Biochemist: The target is N-acetylmannosamine kinase from Escherichia coli: MTTLAIDIGGTKLAAALIGADGQIRDRRELPTPASQTPEALRDALSALVSPLQAHAQRVAIASTGIIRDGSLLALNPHNLGGLLHFPLVKTLEQLTDLPTIAINDAQAAAWAEYQALEGDVTEMVFITVSTGVGGGVVSGGKLLTGPGGLAGHIGHTLADPHGPVCGCGRTGCVEAIASGRGIAAAAQGELAGADARTIFTRAGQGDEQAQQLIHRSARTLARLIADIKATTDCQCVVVGGSVGLAEGYLALVETYLAQEPAAFHVDLLAAHYRHDAGLLGAALLAQGEKL

The starting minibinder is: SELREEVREKFPEPLPEDVQYLYERLENAAELYKEMSLDELLDFLVDEDIAYYSSLSEQMEEFLDFAEEYLKKIMGIED

Computed backbone of the complex, before any changes:
């Protein structure tokens, strides 16, 4: 049984065929449409999947945003250029005539990471730190999505009531501080306008402001992890994403977590997948679903 | 394909997992060159999944240099 996996992001759309062996084949990618209308997204998805759909028996979608009842609801309207709602499952069923599921991209990645874990873990939380901060929760060996699709959106929990405005409309979210975007937005003086990668490079060269920005991110994430331990009592936290996997970052998070009371300590693991966790996680979830 | 032959000549097989990922992205970017500028293609190639790594492996950096030169060649852009 072959799954057509789709990853819908703010800047790119990806699709691949994933068989029972879990191997990703025939990867295709297109830029996310600039015009940002439902019709533009539908047309891009049609172009993306048309060469692959005859080889698959089902569709699995990992998507940015909140996924509720098979539809994308934009948490930050600017991520999809103002598109507030999109009927993902209905659209792909119409385009492909295949049974389709959809989940959030970080929830999908959490499921892929959970399946890669060894041992008898049943309680895991996944955090991805990249342009934003996302997450997913596994409890009792099952991926939690919640009735509103919000389970695991931990980047939108409070880090600092006096922190910056988040794109989601709240103030002081973890994402607004700890993410690559949050790191870059706080840069001042000589670093003003630099992206997060430049800031990481400058920190490695000894720049004091750059080091402090990365420390602020890591401290914010450590406090989130302590809150996660307090609310879920998870056995481990898996951290991924290009910021989360940056050299030295997870060790710095561990340093700050150690400063929390011992009751809130938890094992931190680096994510197994650097790429495609969303595609793989969506396909793995579809394999376990009755469609 | 011309891309596959050039990659085989310059990069030992099997490609490391990260380099294989970039190769597959380059294959997609090469299909889009008539619709996108070189800068847009390079941004597409090094997207959010890659953009924040504090250091790239030496093999990934070498592949990205190769990818830029390859895109310039198929687009008719000379040094």
């Amino acid at each position: 049984m072959t799954t057509l996996a789709i990853d819908i992001g703010g800047t790119k759309l990806a699709a691949a065929l994933i068989g029972a062996d879990g191997q990703i084949r025939d990867r295709r990618e297109l830029p996310t449409p600039a015009s940002q209308t439902p019709e533009a997204l539908r047309d891009a998805l049609s172009a993306l999947v048309s060469p692959l759909q005859a080889h698959a028996q089902r569709v699995a979608i990992a998507s940015t945003g909140i996924i509720r009842d098979g539809s994308l609801l934009a948490l930050n309207p600017h991520n999809l250029g103002g598109l507030l709602h999109f009927p993902l499952v209905k659209t792909l069923e119409q385009l492909t005539d295949l049974p389709t599921i959809a989940i959030n991209d970080a929830q999908a990645a959490a499921w892929a990471e959970y399946q890669a874990l060894e041992g008898d873990v049943t309680e895991m939380v996944f955090i991805t730190v990249s342009t934003g901060v996302g997450g997913g929760v596994v409890s009792g060996g099952k991926l939690l999505t919640g009735p509103g699709g919000l389970a695991g959106h931990i980047g939108h929990t409070l880090a600092d009531p006096h922190g910056p405005v988040c794109g989601c409309g709240r103030t002081g979210c973890v994402e607004a501080i700890a993410s690559g975007r949050g790191i870059a937005a706080a840069a001042q003086g000589e670093l003003a306008g630099a992206d997060a990668r430049t800031i990481f490079t400058r920190a490695g060269q000894g720049d004091e402001q750059a080091q402090q920005l990365i420390h602020r991110s890591a401290r914010t994430l450590a406090r989130l992890i302590a809150d996660i331990k307090a609310t879920t009592d998870c056995q481990c936290v898996v951290v991924g994403g290009s910021v989360g996997l940056a050299e030295g970052y997870l060790a710095l998070v561990e340093t700050y977590l150690a400063q929390e009371p011992a009751a809130f300590h938890v094992d931190l693991l680096a994510a197994h997948y650097r790429h495609d966790a969303g595609l793989l996680g969506a396909a793995l979830l579809a394999q376990g679903e009755k469609l | 394909s011309e891309l596959r032959e050039e990659v085989r000549e310059k990069f030992p097989e099997p490609l490391p997992e990260d380099v294989q990922y970039l190769y597959e992205r380059l294959e997609n970017a090469a299909e889009l060159y008539k619709e996108m500028s070189l800068d847009e293609l390079l941004d597409f190639l090094v997207d959010e999944d890659i953009a924040y790594y504090s250091s790239l492996s030496e093999q990934m950096e070498e592949f990205l240099d190769f990818a830029e030169e390859y895109l310039k060649k198929i687009m008719g852009i000379e040094d």

Structural biologist: All the structures and effects here come from computation, not from experiment.

Biochemist: What does L32Y/D49H do to the binder?

Structural biologist: Binder Leu32 only grazes target residues Glu29 to Pro31, while Asp49 forms a salt bridge with target Lys12. The pair is predicted to be deleterious, so the starting design remains our reference. The candidate has no reliable pose, though losing the charge facing Lys12 may contribute.

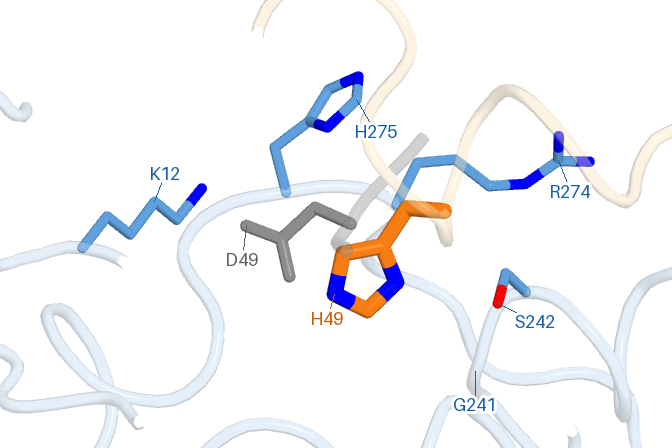
D49H, with the old side chain gray, the new one orange, and target residues including Lys12 and His275 blue. Here and below, any dashes link polar atoms that lie close in one sampled model; the text goes by what most predictions agree on, which may be fewer bonds.

Biochemist: And E24Y/R25K, in the second helix?

Structural biologist: Binder Glu24 and Arg25 form salt bridges with target Arg27 and Glu29, respectively. The replacements are predicted to stabilize the complex, and this becomes the reference. Tyr24 lies against target Asp26 and Arg27, and Lys25 keeps the Glu29 bridge. A broad ring may cover this strand better than a carboxylate, though neither replacement is tested alone.

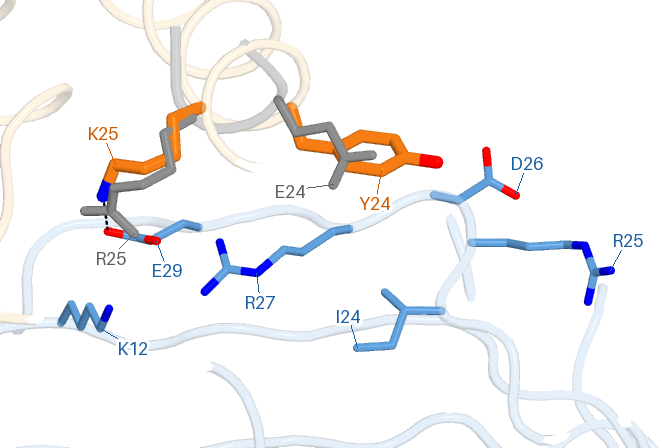
E24Y/R25K with target Lys12, Asp26, Arg27 and Glu29.

Biochemist: What about E31I/E48L?

Structural biologist: Binder Glu31 pairs with target Arg28, and Glu48 hydrogen-bonds to the side chain and backbone of target Thr131. This is predicted to be strongly deleterious. No dependable pose emerges, plausibly because hydrocarbon side chains can make none of those polar interactions.

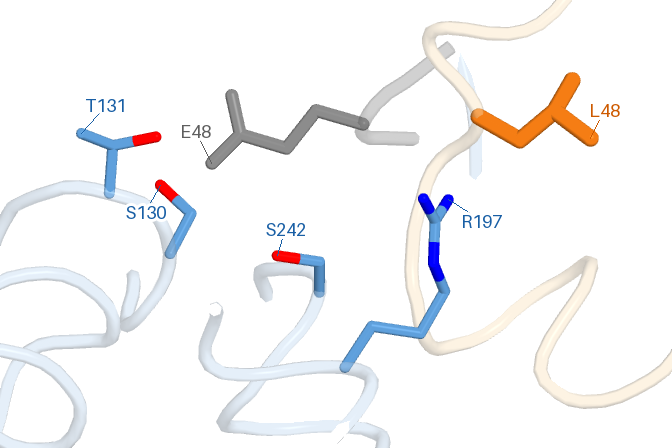
E48L with target Ser130, Thr131, Arg197 and Ser242.

Biochemist: How does A51R/Y53H fare, in the fourth helix?

Structural biologist: Binder Ala51 rests against target Arg197, and Tyr53 against target Arg274. The candidate is predicted to destabilize the complex greatly. Its placement is uncertain, but an arginine introduced beside Arg197 could bring crowding and repulsion.

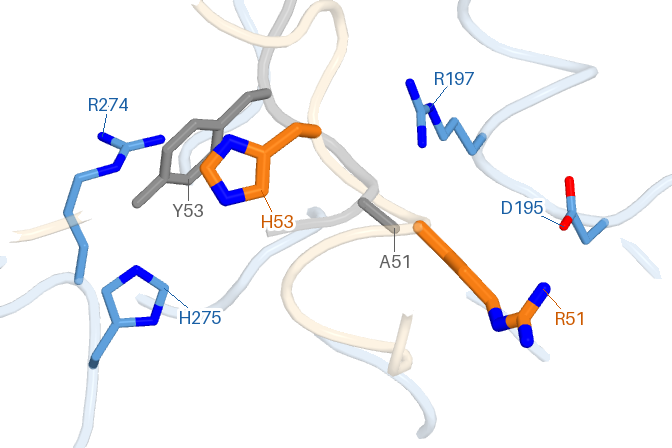
A51R/Y53H with target Asp195, Arg197, Arg274 and His275.

Biochemist: And Y52M/Y53Q?

Structural biologist: Binder Tyr52 sits among target Ala196, Arg197, Phe200, Ser242 and Val243, while Tyr53 meets Arg274. The change is predicted to be neutral and is not kept. Met52 retains most of those neighbors and Gln53 still reaches Arg274, suggesting that neither ring is essential. Binder Asp49 also loses its Lys12 bridge, so that interaction may be dispensable.

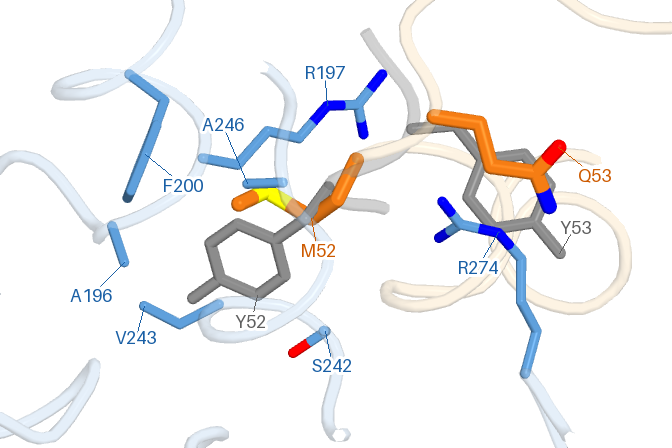
Y52M/Y53Q with target Arg197, Phe200, Ser242, Val243 and Arg274.

Biochemist: What happens with L32P/F44L?

Structural biologist: In the reference, binder Leu32 touches target Leu30, and Phe44 touches target Glu29. The predicted effect is neutral, so the reference stands. Neither new residue holds a lasting contact. These positions may contribute little, or new hydrogen bonds from binder Tyr24 and Glu48 may compensate.

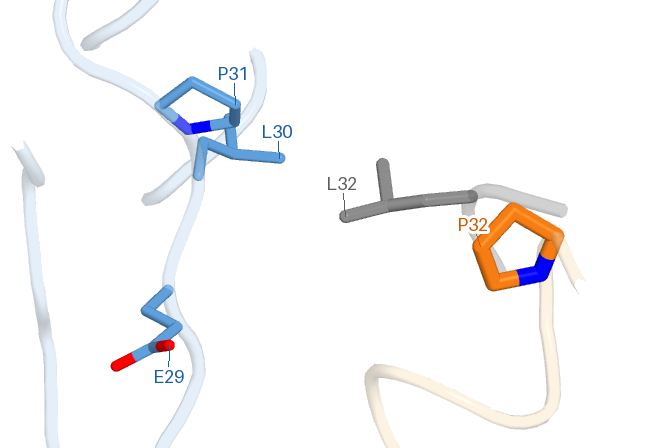
L32P with target Glu29, Leu30 and Pro31.

Biochemist: What about N28A/Y52F?

Structural biologist: Binder Asn28 contacts target Arg28 and Glu29, hydrogen-bonding to the latter's backbone, and Tyr52 occupies the patch around target Phe200. This candidate is predicted to be beneficial and becomes the reference. Ala28 touches only Glu29, and Phe52 only target Arg197 and Ser242, which hardly explains the gain. One possible contribution lies elsewhere: binder Asp18 recovers a salt bridge to target Arg274 that the starting design has.

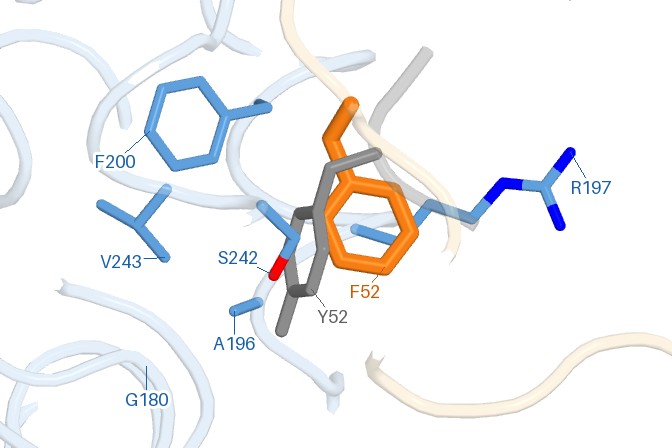
Y52F with target Ala196, Arg197, Phe200, Ser242 and Val243.

Biochemist: And D18E/E48K?

Structural biologist: Besides that bridge, binder Asp18 hydrogen-bonds to target His275. Glu48 bonds to target Thr131 and, through its backbone, Ser242. A large destabilization of the complex is predicted. Glu18 scarcely reaches its partners, and Lys48 finds no stable contact. The longer acid may fit poorly, and lysine cannot accept a side-chain hydrogen bond as glutamate does.

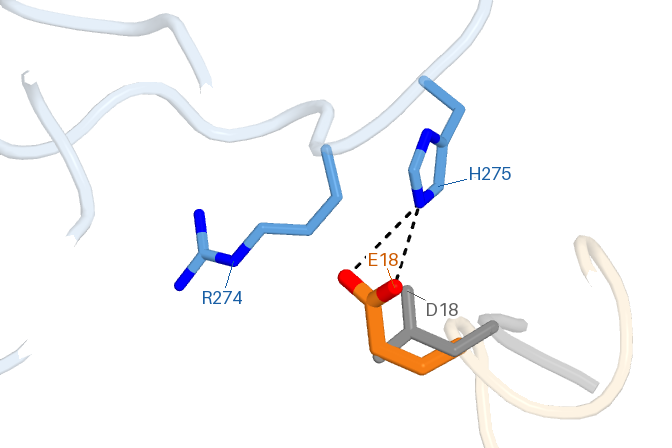
D18E with target Arg274 and His275.

Biochemist: How about F44Y/F52L?

Structural biologist: Binder Phe44 lies on target Glu29 and Pro31, and Phe52 on target Arg197 and Ser242. The pair is predicted to be neutral and is left behind. Tyr44 adds a hydrogen bond to Glu29, while Leu52 meets target Ser130, Ala196 and Ser242. That patch seems to accept various sizeable hydrophobic side chains.

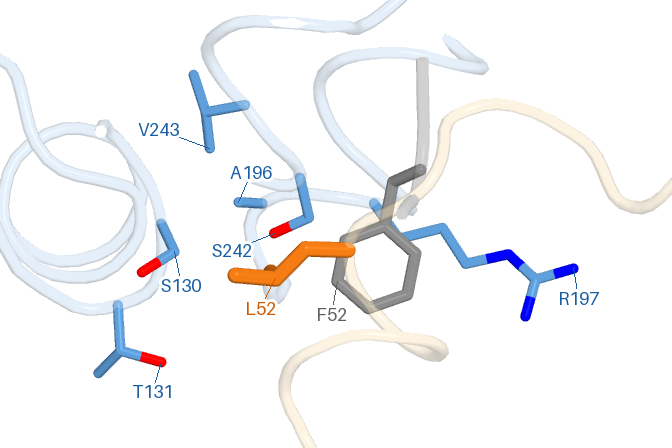
F52L, with the old binder overlaid on the new pose, near target Ser130, Ala196, Arg197 and Ser242.

Biochemist: What does Y21E/Y24K do?

Structural biologist: Binder Tyr21 hydrogen-bonds to target Lys12 and leans on His275, while Tyr24 covers target Ile24 and Arg27. These replacements are predicted to be highly deleterious. The binder cannot be placed with confidence, perhaps because flexible, charged side chains substitute poorly for the rings' flat surfaces.

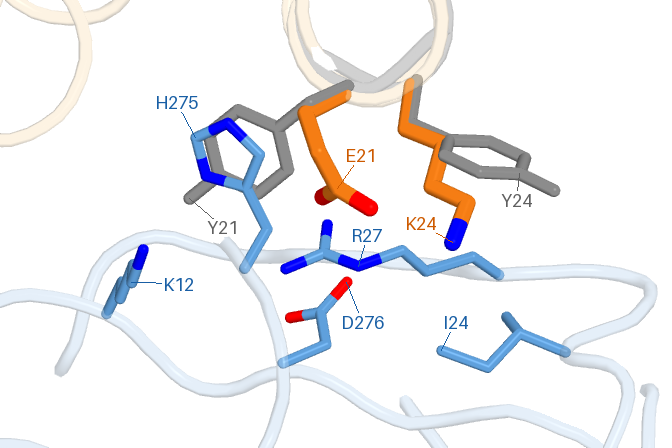
Y21E/Y24K, overlaid on the reference pose, with target Lys12, Ile24, Arg27 and His275.

Biochemist: And A28L/E48D?

Structural biologist: Binder Ala28 sits against target Glu29, and Glu48 bonds to target Thr131 and Ser242. This is predicted to destabilize the complex severely. There is no trustworthy pose, but leucine may be too bulky beside the strand, or aspartate too short to reach Thr131.

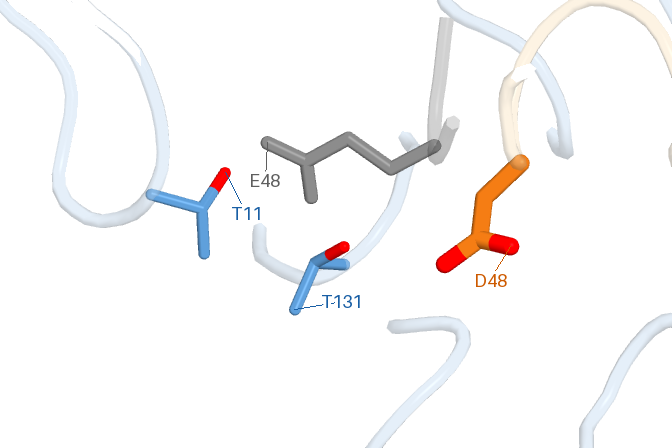
E48D with target Thr11 and Thr131.

Biochemist: What about A28S/M60E?

Structural biologist: Binder Ala28 has that Glu29 contact, whereas Met60, in the fifth helix, has no consistent partner. The candidate is predicted to be strongly beneficial and becomes the reference. Ser28 hydrogen-bonds to the backbone of target Glu29, and Glu60 forms a salt bridge with target Arg274. Binder Tyr24 also gains a bond to the backbone of target Arg25, although Asp18 and Tyr21 lose their hydrogen bonds. Serine may combine alanine's compactness with asparagine's bonding, but its share cannot be separated from that of Glu60.

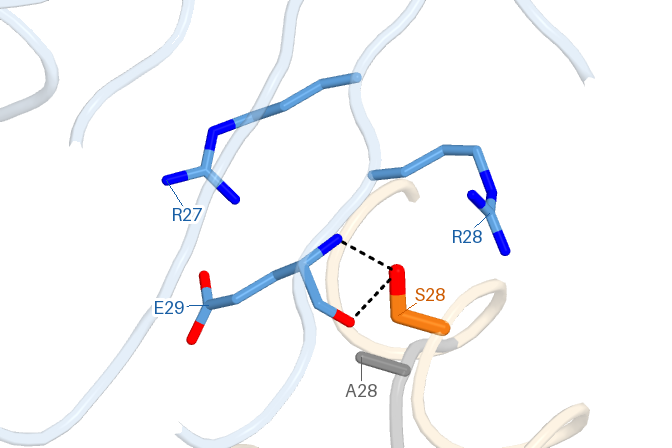
A28S with target Arg27, Arg28 and Glu29.

Biochemist: How does Y24E/E60Q compare?

Structural biologist: Binder Tyr24 spans target Ile24 through Arg27, and Glu60 pairs with target Arg274. The predicted effect is strongly deleterious. Glu24 merely brushes Arg27, Gln60 makes no lasting contact, and binder Asp18 also lets go of Arg274. Losing contacts at both sites together probably accounts for the result.

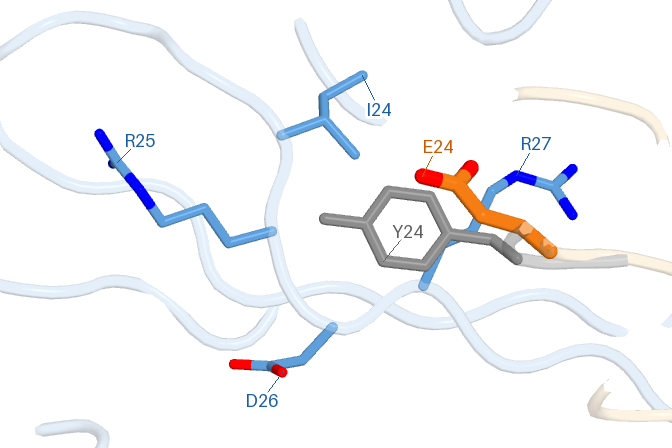
Y24E with target Ile24, Arg25, Asp26 and Arg27.

Biochemist: And D18W/E31W?

Structural biologist: Binder Asp18 and Glu31 form salt bridges with target Arg274 and Arg28, respectively. The pair is predicted to destabilize the complex. The tryptophans still lie against those arginines, but both bridges disappear, as does that of binder Glu60. Aromatic contact apparently does not make up for charge pairing here.

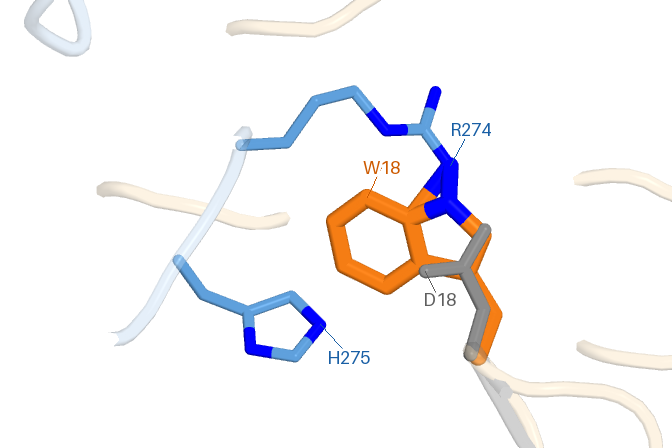
D18W with target Arg274 and His275.

Biochemist: Which design comes out best overall?

Structural biologist: The one carrying E24Y/R25K/N28S/Y52F/M60E. It is predicted to form a far more stable complex than the starting design, with a confidently modelled interface. Its sequence is: SELREEVREKFPEPLPEDVQYLYYKLESAAELYKEMSLDELLDFLVDEDIAFYSSLSEQEEEFLDFAEEYLKKIMGIED

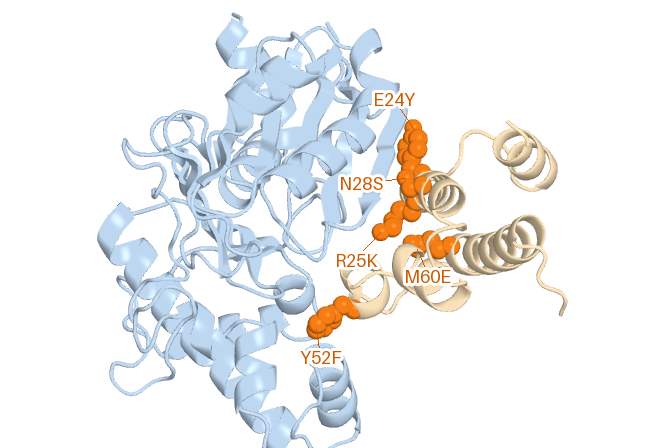
The whole final complex, with the target pale blue, the binder pale orange, and side chains that differ from the start as orange spheres.

Biochemist: So what does this target want from a binder?

Structural biologist: The replacements come in pairs, so individual preferences are inferences. Along the target strand from Arg25 to Pro31, the predictions favor tyrosine at binder position 24, a positive residue at 25 facing Glu29, a small hydrogen-bonding residue at 28, and an acid at 31 facing Arg28. Around target Arg274 and His275, they favor acids at binder positions 18 and 60, with Tyr21 retained. They also favor glutamate at 48 for target Thr131, and a sizeable hydrophobic residue at 52 for the patch around target Phe200 and Ser242. Binder Asp47 and Asp49 complement target Lys12, while positions 44 and 53 tolerate some change.

The predictions argue against charged residues at binder positions 21 and 24, bulk at 28, arginine at 51, and trading the arginine-facing acids at 18, 31 and 60 for uncharged side chains. They also favor leaving Glu48 alone, since every candidate that alters it fares far worse, even with aspartate.